Interface substitutions in a nanobody against tRNA-specific adenosine deaminase

The target was tRNA-specific adenosine deaminase from Eubacteriales: MTRDEEFMSAALELAQKAKEAGEVPVGAVVVYDNRIIASAYNRREGDRCAIAHAELLAIEQACAYRGGWRLFGCKLYVTLEPCVMCAGAAINARLDRVVFGAPDLRFGALGSLTDINSLGLNHKLKVTGGVLEEECRALLQEFFRERR

The starting nanobody, numbered sequentially along its chain, was: QVQLQESGGGTVQPGGSLKLSCSAAPELLLSRYVIGWFRQAPGQEREFVAGIEEDDGPTYYADSVKGRFTISRDNAMNAVYLQMNSVKAEDTAVYYCAAGFVAPYIRDSDFYIYWGQGTQVTVSS

Predicted complex (target, then binder):
Amino acid sequence: MTRDEEFMSAALELAQKAKEAGEVPVGAVVVYDNRIIASAYNRREGDRCAIAHAELLAIEQACAYRGGWRLFGCKLYVTLEPCVMCAGAAINARLDRVVFGAPDLRFGALGSLTDINSLGLNHKLKVTGGVLEEECRALLQEFFRERR
Amino acid sequence: QVQLQESGGGTVQPGGSLKLSCSAAPELLLSRYVIGWFRQAPGQEREFVAGIEEDDGPTYYADSVKGRFTISRDNAMNAVYLQMNSVKAEDTAVYYCAAGFVAPYIRDSDFYIYWGQGTQVTVSS
Repeated sequence: MTRDEEFMSAALELAQKAKEAGEVPVGAVVVYDNRIIASAYNRREGDRCAIAHAELLAIEQACAYRGGWRLFGCKLYVTLEPCVMCAGAAINARLDRVVFGAPDLRFGALGSLTDINSLGLNHKLKVTGGVLEEECRALLQEFFRERR
Repeated sequence: QVQLQESGGGTVQPGGSLKLSCSAAPELLLSRYVIGWFRQAPGQEREFVAGIEEDDGPTYYADSVKGRFTISRDNAMNAVYLQMNSVKAEDTAVYYCAAGFVAPYIRDSDFYIYWGQGTQVTVSS
């Protein structure tokens, strides 16, 4: 397994925990210097909080660890392509890179629905998609199939 | 669904020794995780006892157990151990093994995602 696949595999384990908790199965980790410094999974239903997405929770943890809001040198791994809210948070936090598993054709803001990097903001993210894509997609499909 | 299994609990006299083991199914390679031992006495909050980072990484201990307890791992056996020496009455608790990803928060139970069912340790004469 590549290093990207190892970190996405950790994010996928967190997505499984979200599924077990009745949440849309999205998991995220923040990595600095090849170490995971934050981990979270989707908690919107459990926390009754519209913004409790895996990405935001992981970014918040990473900021607390760093003692500041700037995450220079950090990479976000997330099982589903970030929406506009989370992609904007990644830019605001100055993340170097976002790696995602499955594209989100309806709400993804890093190449699917839109690309937040094209807005001329004061920071650009390096983006890699498709890491463990089939595994990430399968978990999402399983979750929504069970809830028809 | 329980992913980790503790064993080795039991009754021990004050000053004695006990070795706890934490094992997992083969698909859960413990060497890839931050591993923590936590304990909970009746009516008390769960507290950190000892932790070890991935692979052969650093170890950490609660002040109350430093010098008496040793955490170690055997990656070939897919196991993590807690050697409890010079035990005291206040060591009586249910001991839990836990696994997570976030080494900077090794002492914080909120950062662990897999937990065992616990093993009882009772220190009595």

All structures and binding outcomes were computed, and none was measured.

(1) The binder with Tyr33→His in CDR1 was predicted to bind the target more avidly than the starting design. Tyrosine had packed against target Glu13 and hydrogen-bonded to it, whereas histidine kept only the bond. Binder Arg32 also gained a salt bridge to target Glu6, suggesting that the smaller ring let the loop settle more favorably. This mutant became the current lead.

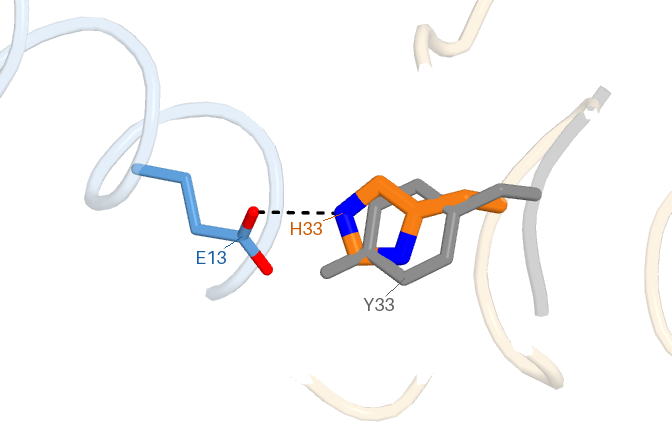
Tyr33→His beside target Glu13, with the old side chain in gray, the new one in orange and the target in blue. Dashes in these pictures mark polar contacts in a single prediction; the text counts only contacts that most of the models share.

(2) Relative to the current lead, Phe101→Tyr/Val102→Phe in CDR3 made the nanobody a far poorer predicted binder. In the lead, Phe101 lay against target Ala10, Glu13, Leu14 and Ile36, and Val102 against target Ile37, Ala38 and Ser39. The mutant could not be placed reliably and was discarded. An added hydroxyl or a bulkier side chain may have fitted this largely nonpolar surface badly.

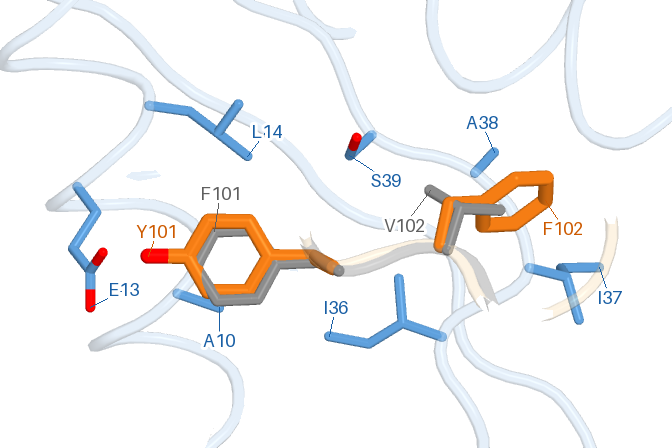
Phe101→Tyr/Val102→Phe laid onto the earlier pose, near target Ala10, Glu13, Leu14 and Ile36 to Ser39.

(3) The Glu53→Trp/Phe101→Ala mutant was expected to bind far worse and was dropped. It removed both the CDR2 carboxylate that paired with target Arg35 and the CDR3 ring that spanned the target's helix and strand. No dependable complex emerged, and either loss could have been responsible.

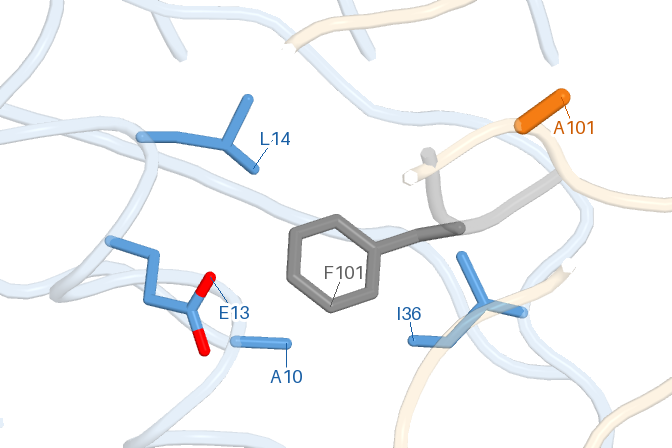
Phe101→Ala laid onto the earlier pose, with target Ala10, Glu13, Leu14 and Ile36.

(4) The binder with His33→Gln/Phe111→Asp was predicted to bind much less avidly than the current lead, which was retained. His33 had hydrogen-bonded to target Glu13, and Phe111 in CDR3 had rested against target Gln61. Exchanging a broad ring for a small charged group plausibly cost packing, but the mutant's position was uncertain and the two effects could not be separated.

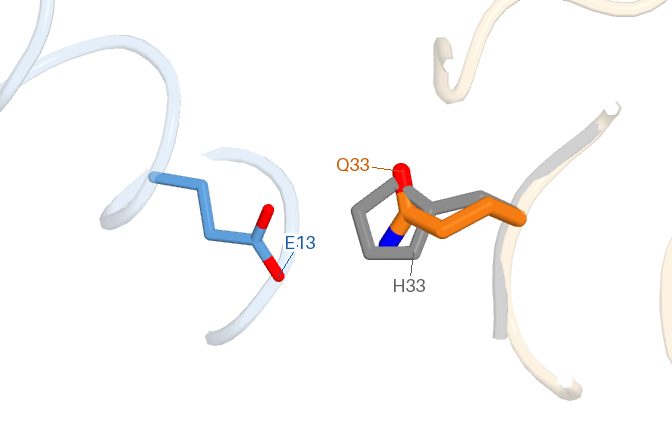
His33→Gln superimposed on the earlier pose beside target Glu13.

(5) Compared with the current lead, His33→Tyr/Tyr105→Phe gave a much poorer predicted binder, which was not kept. In the lead, His33 bonded to target Glu13 and Tyr105 in CDR3 lay against target Tyr65. The mutant had no trustworthy pose, although it differed from the starting design only by the Tyr105 hydroxyl. Tyr105 had originally bonded to the backbone of target Tyr65, but the lead managed without that bond, so the contacts did not fully explain the decline.

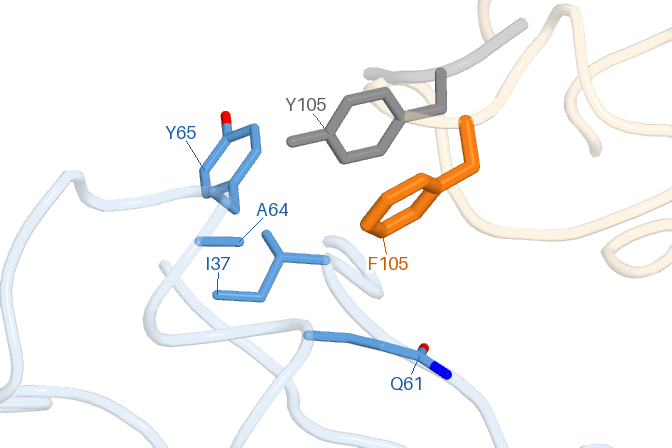
Tyr105→Phe with target Ile37, Gln61, Ala64 and Tyr65.

(6) The CDR3 mutant Pro104→His/Phe111→Trp/Tyr114→Arg was expected to bind better and became the current lead. Arg114 exchanged tyrosine's hydrogen bond to target Glu13 for a salt bridge to target Glu20. Trp111 still covered target Gln61, and His104 kept proline's contact with target Tyr65 but not with Ile37. Elsewhere, binder Glu54 paired with target Arg35, while binder Val102 and Tyr105 lost their packing against target Ser39 and Tyr65, respectively. The new charge pairs may have outweighed these losses, though no single substitution could be credited.

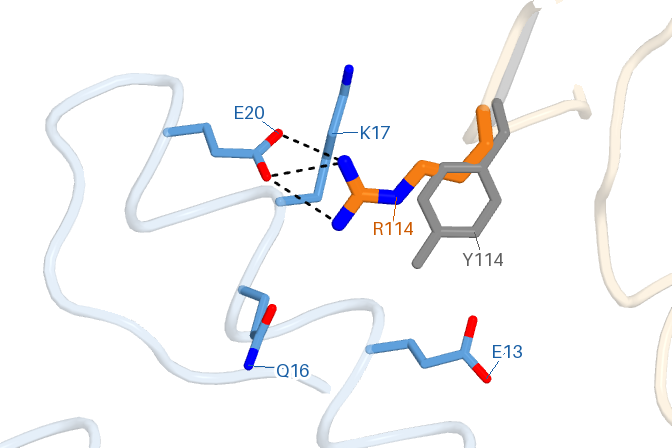
Tyr114→Arg with target Glu13, Gln16, Lys17 and Glu20.

(7) With Arg32→Glu/Ala103→Asp, the binder was predicted to bind far less avidly than the current lead. Arg32 in CDR1 had formed a salt bridge with target Glu6, despite lying near target Arg3, while Ala103 in CDR3 only grazed target Arg35. Reversing the charge at position 32 may have repelled target Glu6, although the new aspartate could also have interfered. The mutant lacked a reliable pose and was set aside.

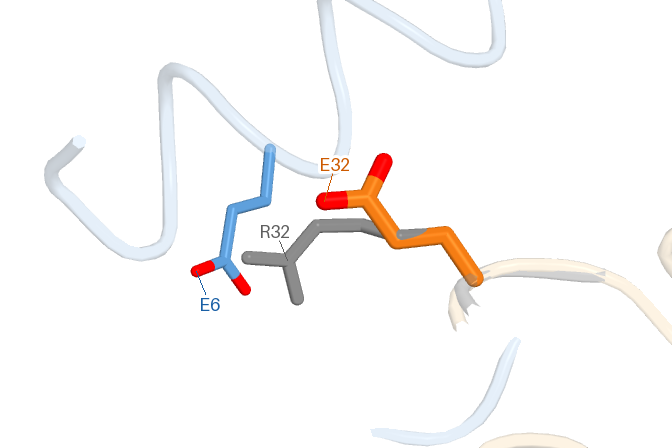
Arg32→Glu laid onto the earlier pose beside target Glu6.

(8) Relative to the current lead, Asp56→Arg/Ile113→His made the nanobody a better predicted binder, and both substitutions were carried forward. Position 56 in CDR2 made no lasting target contact with either side chain. In CDR3, His113 preserved isoleucine's packing against target Leu14 and its backbone hydrogen bond to target Lys17, and added packing and a hydrogen bond to target Glu13. Binder His33 now packed against that glutamate too. A polar ring seemed suited to this mixed surface, though a longer-range effect of Arg56 remained possible.

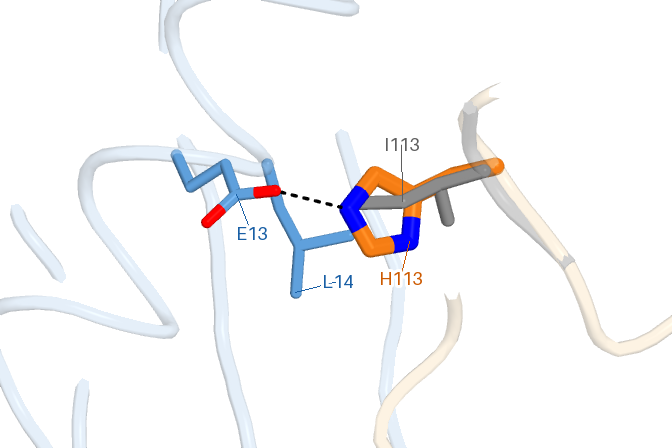
Ile113→His with target Glu13 and Leu14.

(9) The Glu54→Ser/Tyr105→Gly mutant bound better in the prediction and became the current lead. Glu54 in CDR2 had paired with target Arg35 and Tyr105 had only brushed target Tyr65, while neither replacement touched the target consistently. However, binder His104 gained packing against target Ile37 and a hydrogen bond to its backbone. A flexible glycine next door may have allowed this fit, although it was not tested alone.

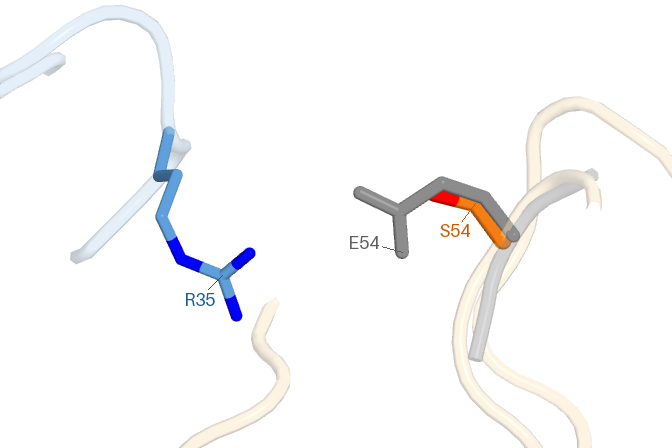
Glu54→Ser beside target Arg35.

(10) The binder with Val102→Ala/His104→Pro was predicted to bind less avidly than the current lead and was not retained. Ala102 still touched target Ala38 but no longer reached Ile37. Pro104 packed against target Ile37 and Tyr65 but could not donate histidine's hydrogen bond. A new bond between the backbones of binder Ala103 and target Ile36 apparently did not compensate.

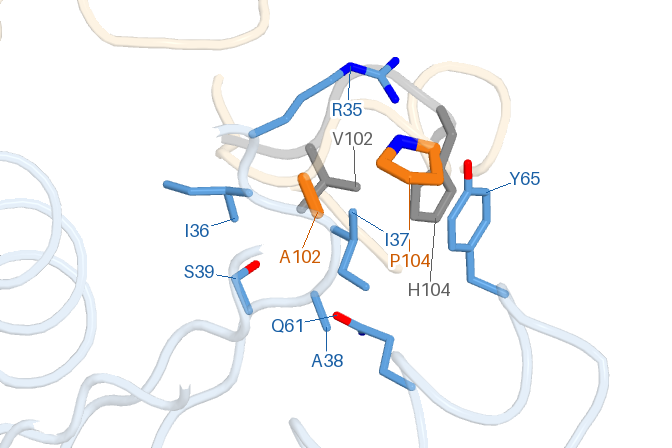
Val102→Ala/His104→Pro with target Arg35 to Ser39, Gln61 and Tyr65.

(11) Leu28→Phe in CDR1 left the nanobody roughly equivalent to the current lead in predicted binding. Leucine had scarcely reached target Glu13, whereas the larger ring packed against it. This extra contact seemed to add little, and the lead kept leucine.

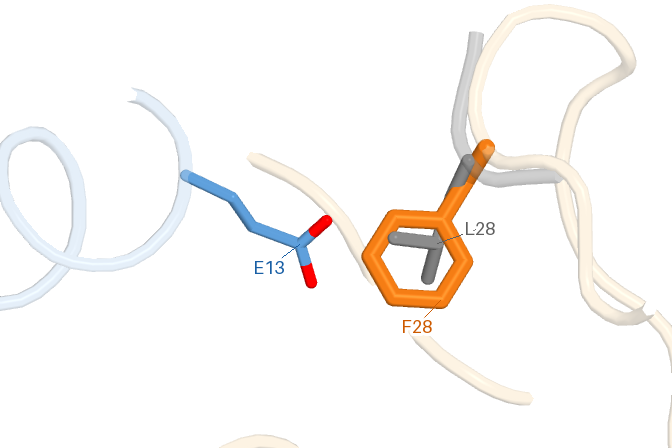
Leu28→Phe beside target Glu13.

(12) The Leu28→Phe/Trp111→Asn mutant was expected to bind far worse and was rejected. The nanobody shifted on the target, and neither new residue held a stable contact. Because Leu28→Phe alone had been about neutral, the decline pointed to Trp111→Asn, whose small amide presumably could not replace an aromatic face against target Gln61.

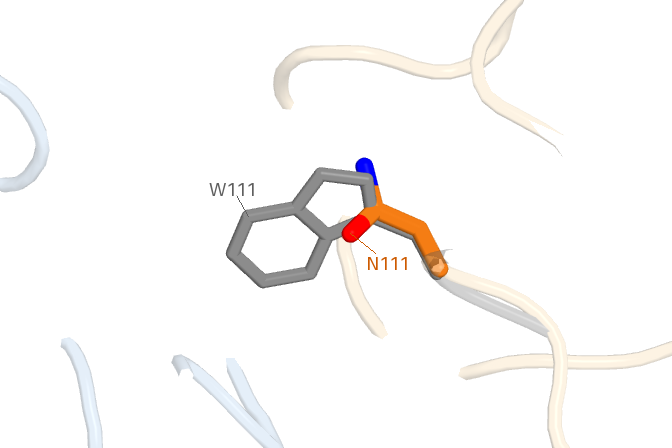
Trp111→Asn with the old binder laid onto the new pose and no target residue near enough to draw.

(13) The binder with His104→Thr/His113→Trp/Arg114→Asn was predicted to bind much less avidly than the current lead, which stood. His104 had bonded to the backbone of target Ile37, His113 to target Glu13, and Arg114 had paired with target Glu20. Disturbing these polar contacts together probably explained the result, but no credible complex was available to apportion it.

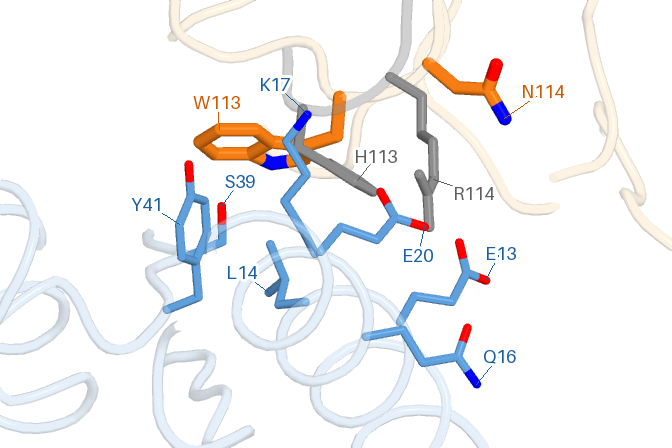
His113→Trp/Arg114→Asn with target residues including Glu13, Leu14, Lys17 and Glu20.

(14) Relative to the current lead, Glu53→Asp/Trp111→Phe produced a better predicted binder, which replaced it. Asp53 kept the salt bridge to target Arg35, and the restored Phe111 still lay against target Gln61. Binder Asp55 gained its own salt bridge to target Arg35, possibly because the shorter acid at position 53 drew CDR2 closer. The smaller ring may also have contributed.

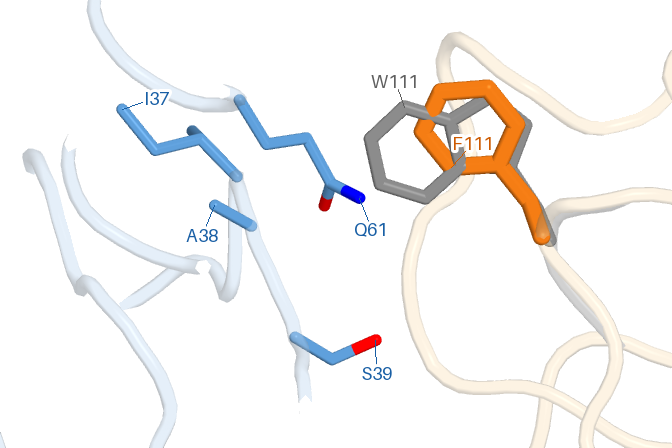
Trp111→Phe with target Ile37, Ala38, Ser39 and Gln61.

(15) The His104→Ile/His113→Ile mutant bound far worse in the prediction and was discarded. Ile104 and Ile113 retained packing against target Tyr65 and Leu14, respectively, but lost the histidines' hydrogen bonds and packing with target Ile37 and Glu13. Ile113 made a backbone hydrogen bond to target Lys17, while binder Gln1 lost contact with target Glu20 and binder Asp55 lost its salt bridge. Nonpolar side chains appeared insufficient here.

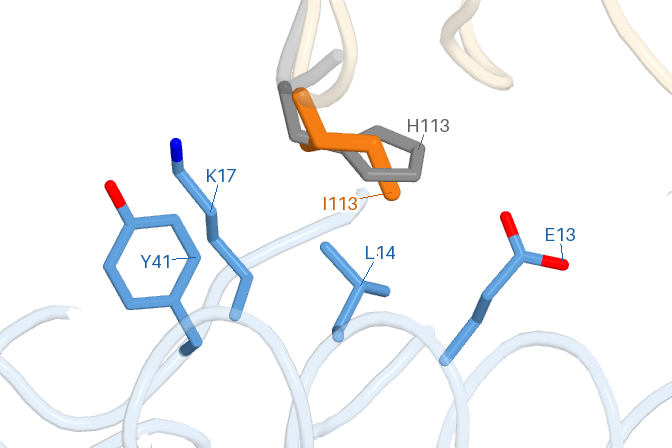
His113→Ile with target Glu13, Leu14, Lys17 and Tyr41.

(16) The binder with Phe101→Val was predicted to bind far less avidly than the current lead and was dropped. This substitution alone left the nanobody without a reliable pose. Valine, although hydrophobic, was probably too short to span target Ala10, Glu13, Leu14 and Ile36 as the ring had.

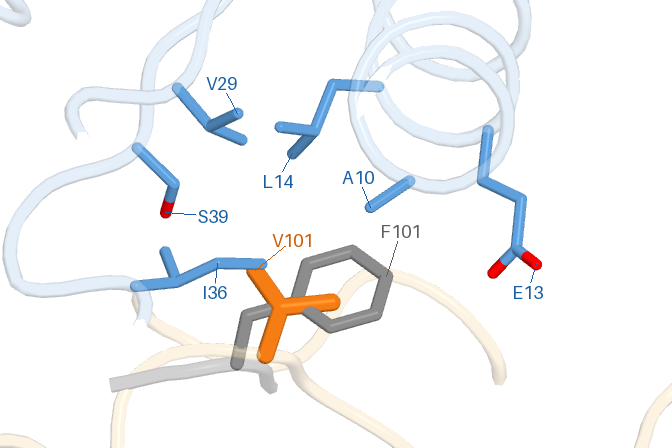
Phe101→Val with target Ala10, Glu13, Leu14, Val29, Ile36 and Ser39.

(17) Relative to the current lead, His104→Ser/His113→Ile made a poorer predicted binder and was not adopted. Ser104 touched only target Tyr65 and Ile113 only target Leu14, so both histidine hydrogen bonds were again missing. The decline was milder than in mutant 15, which differed only at position 104, suggesting that a small polar residue was better tolerated there than a branched nonpolar one.

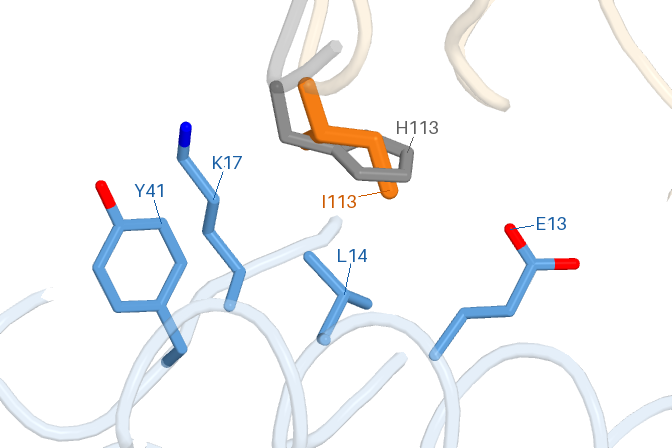
His113→Ile among target Glu13, Leu14, Lys17 and Tyr41.

The best design overall was mutant 14, which had a confidently modelled interface and was predicted to bind far better than the starting nanobody. It carried Tyr33→His/Glu53→Asp/Glu54→Ser/Asp56→Arg/Pro104→His/Tyr105→Gly/Ile113→His/Tyr114→Arg.

Its sequence was: QVQLQESGGGTVQPGGSLKLSCSAAPELLLSRHVIGWFRQAPGQEREFVAGIDSDRGPTYYADSVKGRFTISRDNAMNAVYLQMNSVKAEDTAVYYCAAGFVAHGIRDSDFYHRWGQGTQVTVSS

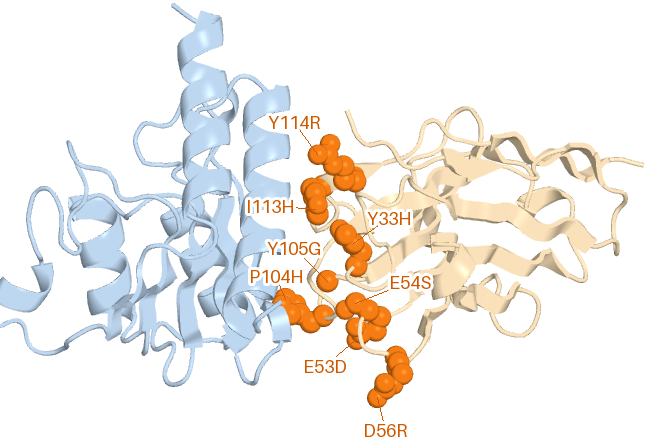
The final complex, with the target in pale blue, the binder in pale orange and side chains differing from the start as orange spheres.

Overall, the predictions favored a nonpolar CDR3 core, with Phe101 against target Ala10, Glu13, Leu14 and Ile36, Val102 against target Ile37 and Ala38, and an aromatic residue at 111 against target Gln61. Around it they favored histidines that both packed and hydrogen-bonded, at 33 and 113 for target Glu13 and at 104 for target Ile37. Complementary charges completed the interface, with binder Asp53 and Asp55 facing target Arg35 and binder Arg114 facing target Glu20. The clearest changes to avoid were shrinking Phe101 and placing a small polar residue at 111. On the evidence of combined substitutions only, the predictions also disfavored resizing Val102, replacing His104 or His113, and introducing acids at binder positions 32 and 103.